The target was a GNAT family acetyltransferase from Streptomyces.

Target sequence: MVTEYGPARCPELGAIGMVLVAERHARRGIGRRLMRHVVTEMGPTPLTLHATPYGLPLYEELGFKVTGRAEMVRGHFTVGGPDPAVSTRPATAEDLTAILRLDEEVFGTDRTHILTRLPAFADQLRVAEENDRIIGYAAAWPNMDNHVVGPLIARDTQTAKALIASLAAHTDRPLRTDIDVRHEELLAWVKERGLKSVAFNAVMTYGISELPGDWTRRYAPLTVAAG

Starting nanobody, numbered sequentially along the chain: EVQLVESGGGLVEAGGSLRLSCVASGLSIRFFDLAWFRQVPGQEREFVSHITYNGRSTYYADSVKGRFTISRDNAKNAMYLQMNELKPDDTAVYYCAALLGSGAEIVDPDDANFWGQGTQVTVSS

Nothing was measured in a lab: the structures were computed, and each effect was judged from the predicted interface.

The first variant swapped G to L at position 103, in the nanobody's CDR3, where the glycine only grazed target F200. The swap was predicted to stabilize the complex, and this variant became the baseline. The leucine lay against S197, V198 and F200 on a target strand. Elsewhere, binder F31 gained contact with target R182, and binder Y53 formed a hydrogen bond to the backbone of target V181. The leucine probably helped by covering surface that glycine, with no side chain, had left exposed.

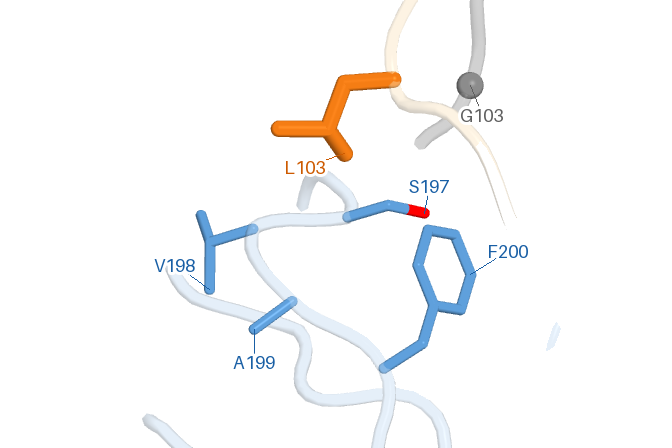
G to L at position 103 beside target S197, V198, A199 and F200, with the old residue in gray, the new one in orange and the target's residues in blue. In every panel, a dashed line is a polar contact in that particular model; the text counts only contacts that most of the models share.

Next came N to D at position 113, also in CDR3. The asparagine had hydrogen bonded to the backbone of target P53 and rested against target L56. Predicted binding was reduced, so the asparagine stayed. Aspartate still touched L56 but lost the bond to P53, plausibly because it cannot donate a hydrogen bond to a backbone carbonyl as an amide can. The backbone hydrogen bond between binder L100 and target R69 also disappeared.

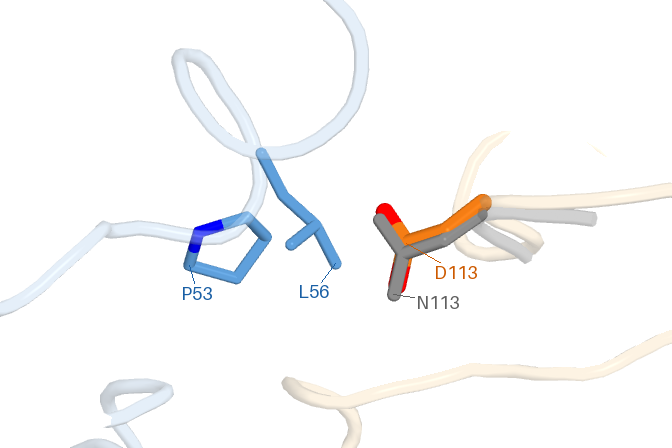
N to D at position 113, with target P53 and L56.

In CDR1, a variant swapped F to E at position 31. The phenylalanine had stretched along target V66, T67, G68 and R69, reached R182, and made a backbone hydrogen bond to R69. The result was a large predicted loss, and the swap was dropped. The nanobody could not be placed reliably, so there were no new contacts to read. A charged carboxylate was probably a poor substitute for a broad, nonpolar ring lying on this strand, even with arginines nearby.

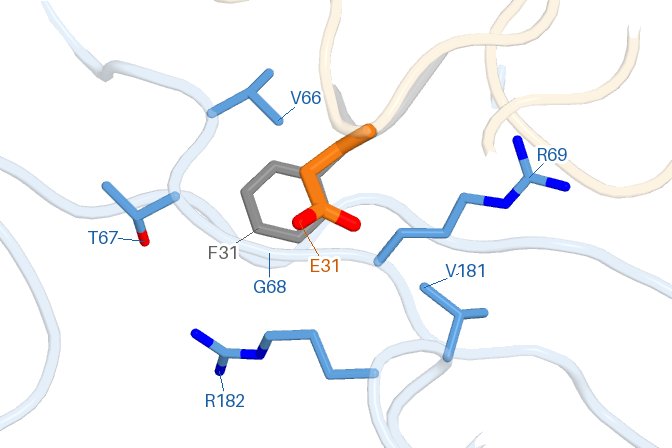
F to E at position 31, overlaid on the baseline pose, with target V66 to R69, V181 and R182.

One residue along, the swap was F to Q at position 32. This ring had sat against L56 on a target helix and V66 on a target strand. Glutamine was predicted to destabilize the complex severely, and the baseline held. No dependable binding pose emerged. The likely trouble was that a flexible, polar amide could not reproduce the ring's hydrophobic contact with two aliphatic side chains.

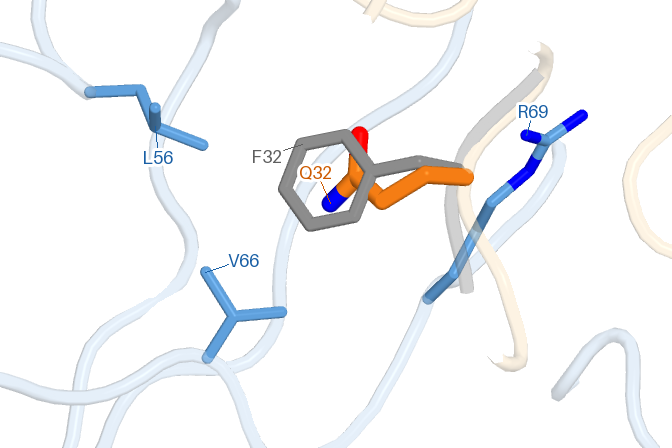
F to Q at position 32, overlaid on the baseline pose, with target L56, V66 and R69.

Back in CDR3, a variant carried L to W at position 100. The leucine had nestled among target P53, L56, F200, N201 and A202, with a backbone hydrogen bond to target R69. Predicted binding was sharply reduced, and leucine was retained. The modelled complex was too uncertain to interpret, but with so many neighbors around this position, the rigid indole may simply have been too large to fit.

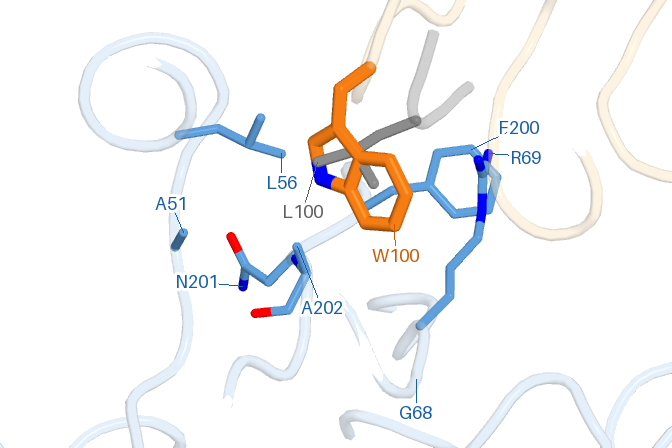
L to W at position 100, among target residues including L56, R69, F200, N201 and A202.

Another variant swapped F to W at position 31, replacing the ring that covered target V66 through R69 and R182. This gave a predicted gain, and W31 joined L103 in the baseline. Tryptophan preserved those contacts and the backbone hydrogen bond to R69, and also reached target V181. Its larger face probably covered the patch more fully. Binder R30 also no longer sat close to target R182, which may have eased repulsion between their positive charges.

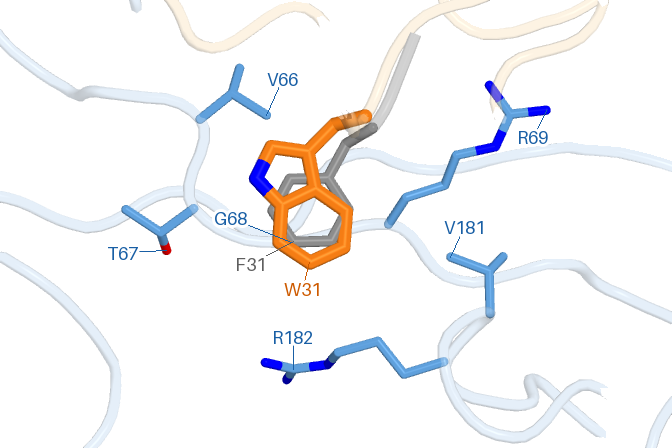
F to W at position 31, against target V66 to R69, V181 and R182.

On that baseline came F to R at position 32, where the phenylalanine still leaned on target L56 and V66. The swap was predicted to destabilize the complex and was not kept. Arginine traded both contacts for a salt bridge with target E60. Nearby, binder V2 lost contact with E60, binder F114 came off L56, and binder N113 lost its hydrogen bond to target P53. Binder W31 did gain a hydrogen bond to the backbone of target T67, but the new polar interactions apparently could not make up for the disturbed packing.

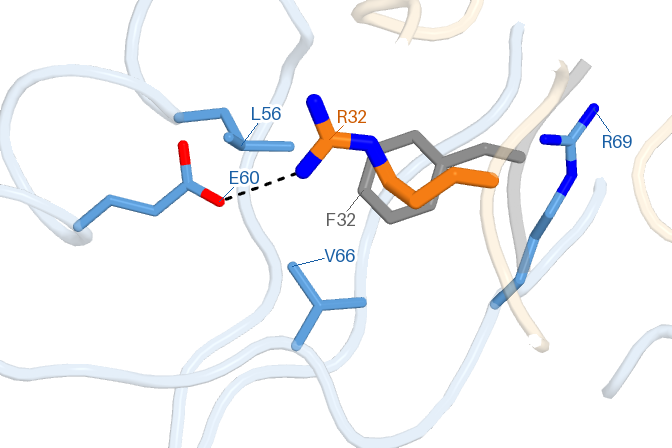
F to R at position 32, with target L56, E60, V66 and R69.

The following swap was I to R at position 106, a CDR3 residue with no consistent contact with the target. Predicted binding was essentially unchanged, and the baseline kept its isoleucine. Arginine found no lasting partner either, which probably explains why such a big change in chemistry mattered so little.

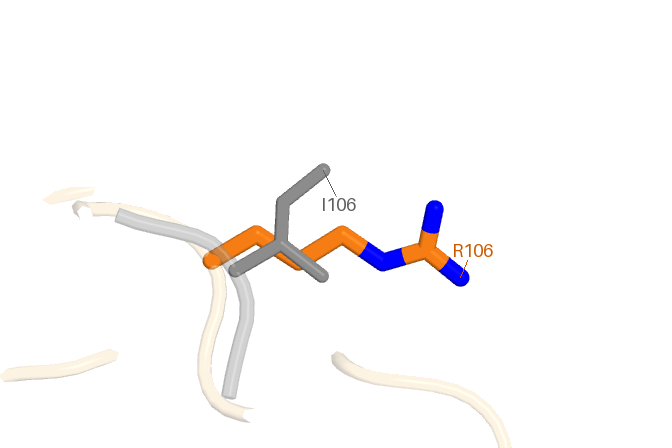
I to R at position 106, with no target residue close enough to be drawn.

In CDR2, a variant swapped R to H at position 56, where the arginine had formed a salt bridge with target E184. There was no clear predicted gain or loss, so R56 remained. Histidine only brushed E184. The salt bridge therefore seemed to contribute little, as often happens when water competes for both charges.

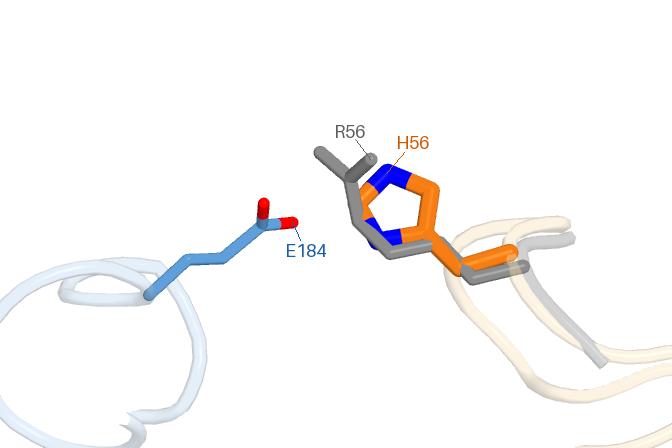
R to H at position 56, beside target E184.

Then came W to H at position 31. The tryptophan had spanned target V66 through R69 as well as V181 and R182. Histidine brought a large predicted loss and was discarded. It held on to V66, T67 and the backbone hydrogen bond to R69, but the rest of the packing was gone. This suggested that an aromatic ring alone was not enough, and that histidine was too small or too polar for the patch.

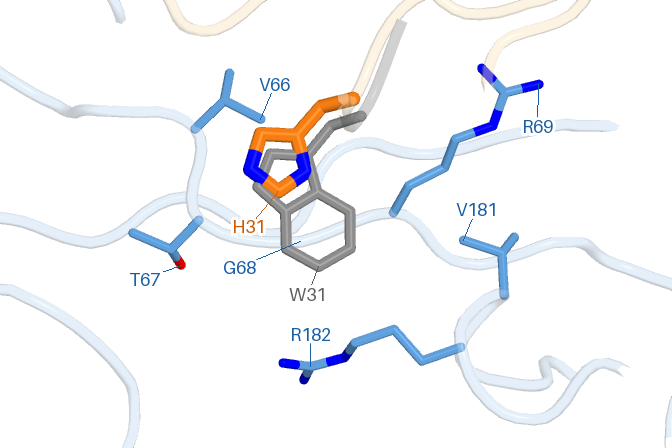
W to H at position 31, with target V66 to R69, V181 and R182.

A CDR3 variant swapped G to Q at position 101, where the glycine had made only glancing contact with target R69 and F200. The complex was predicted to be about as stable as before, and the swap was not carried forward. Glutamine settled against target P53. That contact may have been worth little, or it may have been offset by the cost of ordering a flexible side chain.

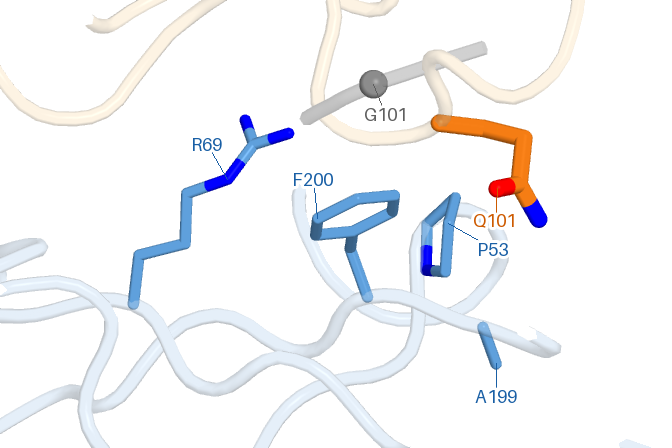
G to Q at position 101, near target P53, R69, A199 and F200.

Beside it, the next swap was L to A at position 100. The leucine had touched target P53, L56, F200, N201 and A202 while making its backbone hydrogen bond to R69. Predicted binding was about the same, and the baseline stayed as it was. Alanine kept only the P53 contact and the hydrogen bond, and binder F32 lost its contact with target L56. The contacts alone did not explain this tolerance. Taken with the tryptophan result, it hinted that fitting the space and preserving the backbone bond mattered more than filling the site.

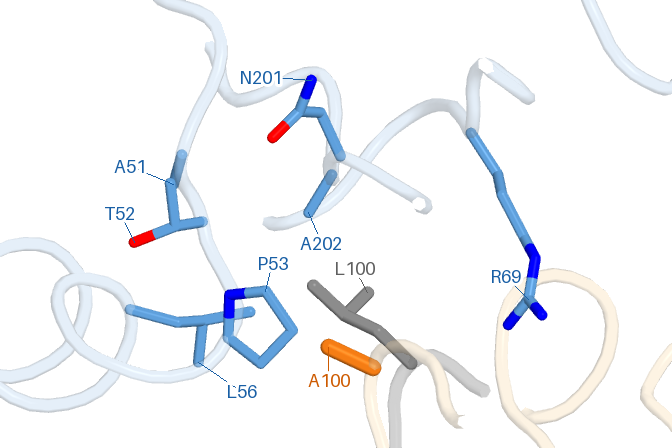
L to A at position 100, among target residues including P53, L56, R69, N201 and A202.

In CDR1 again, F to D at position 32 replaced the ring resting on target L56 and V66. Predicted binding was greatly reduced, so phenylalanine stayed. The variant had no trustworthy pose on the target. Aspartate is short and costly to strip of water, which probably made it a bad match for those nonpolar residues.

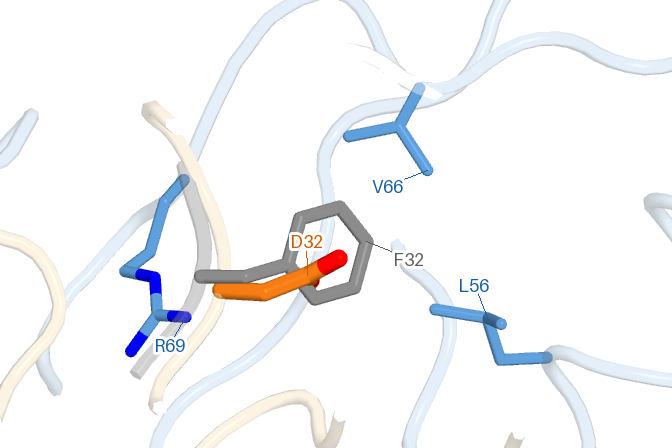
F to D at position 32, with target L56, V66 and R69.

The same amino acid was then tried next door, as W to D at position 31, where the indole had bridged the target's V66 to R69 strand and its V181 and R182 loop. This was predicted to destabilize the complex heavily, and W31 was retained. Again the binding arrangement was left unresolved. As with glutamate here, the likely cause was the loss of a wide packing surface, which any attraction to the target's arginines did not repay.

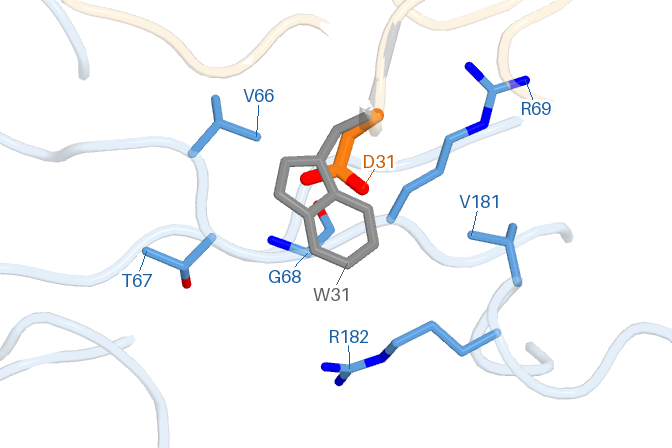
W to D at position 31, overlaid on the baseline pose, with target V66 to R69, V181 and R182.

Earlier in CDR1, a variant swapped G to Y at position 26, where the glycine had just skimmed target K65. The predicted effect was neutral, leaving the baseline in place. Despite its size, tyrosine made only faint contact with target E60, while binder R30 moved back near target R182. The position seemed too peripheral for a ring to bury much surface.

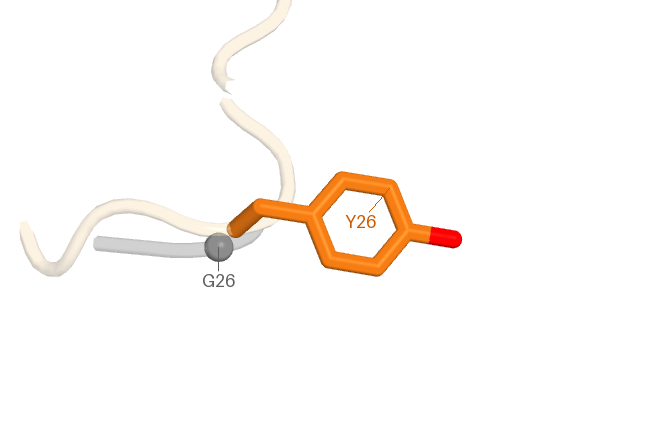
G to Y at position 26, with no target residue near enough to be shown.

Another variant carried F to E at position 32, replacing the phenylalanine that contacted target L56 and V66. A large predicted loss followed, and the swap was set aside. Glutamate scarcely reached target L56, V66 and R69, and formed no salt bridge with that arginine. Its extra length over aspartate offered no rescue, consistent with a need for hydrophobic packing here.

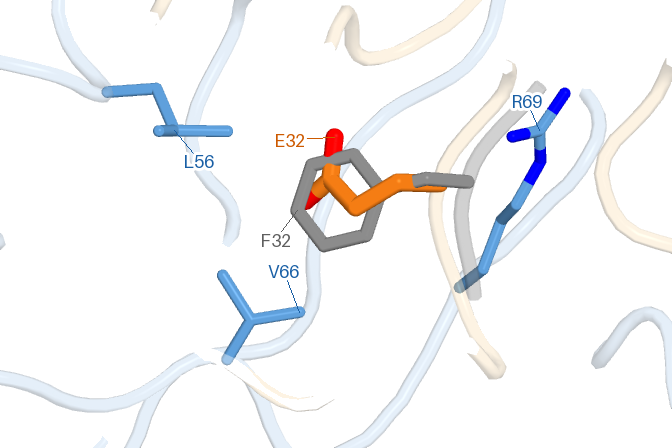
F to E at position 32, near target L56, V66 and R69.

In CDR3, a variant swapped N to I at position 113. In this baseline, the asparagine's contact was its hydrogen bond to the backbone of target P53. Predicted binding was improved, and the swap was kept. Isoleucine gave up the hydrogen bond and instead fitted against P53, L56 and P57 on the target helix. The gain came even though binder R30 again sat near target R182. A nonpolar side chain probably suited this proline and leucine surface better, whereas aspartate had lost the same bond without adding packing of its own.

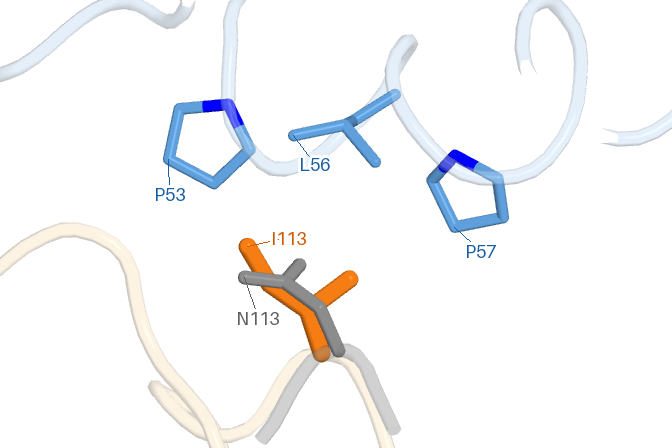
N to I at position 113, against target P53, L56 and P57.

The best design overall thus combined G to L at position 103, F to W at position 31 and N to I at position 113. Its predicted binding was greatly improved over the starting nanobody, and its interface was modelled with confidence.

Final sequence: EVQLVESGGGLVEAGGSLRLSCVASGLSIRWFDLAWFRQVPGQEREFVSHITYNGRSTYYADSVKGRFTISRDNAKNAMYLQMNELKPDDTAVYYCAALLGSLAEIVDPDDAIFWGQGTQVTVSS

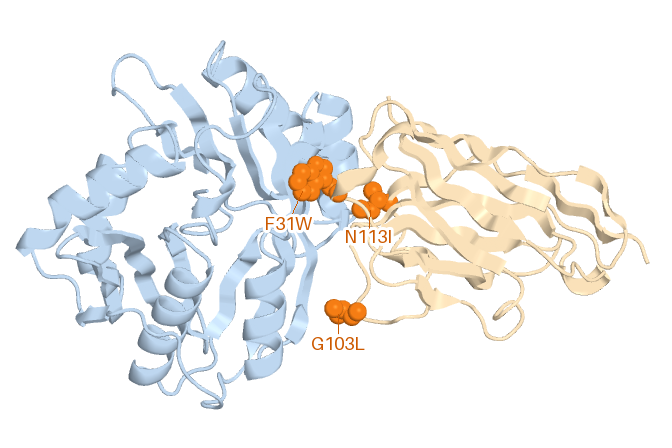
The whole final complex, with the target in pale blue, the binder in pale orange and the side chains that differ from the start as orange spheres.

For this target, the predictions favored well-fitted hydrophobic side chains, anchored by binder positions 31 and 32. Position 31 needed a large, mostly nonpolar aromatic face over the target's V66 to R69 strand, and tryptophan did best, also reaching V181. At position 32, phenylalanine against target L56 and V66 beat every replacement, though only polar and charged ones were tried. Aliphatic residues added to that core, with leucine at 103 on target S197, V198 and F200, and isoleucine at 113 on target P53, L56 and P57. Position 100 accepted leucine or alanine, both of which kept the backbone hydrogen bond to target R69.

The salt bridge from binder D33 to target R69 and the contacts of binder Y53 with target R69 and V181 were present in both the starting and final models, but their importance was never tested. The swaps at binder positions 26, 56, 101 and 106 made little predicted difference. What the predictions argued against was a polar or charged residue at 31 or 32, the bulk of tryptophan at 100, and aspartate at 113. Even beside charged target residues, they favored keeping the aromatic packing over adding a complementary charge.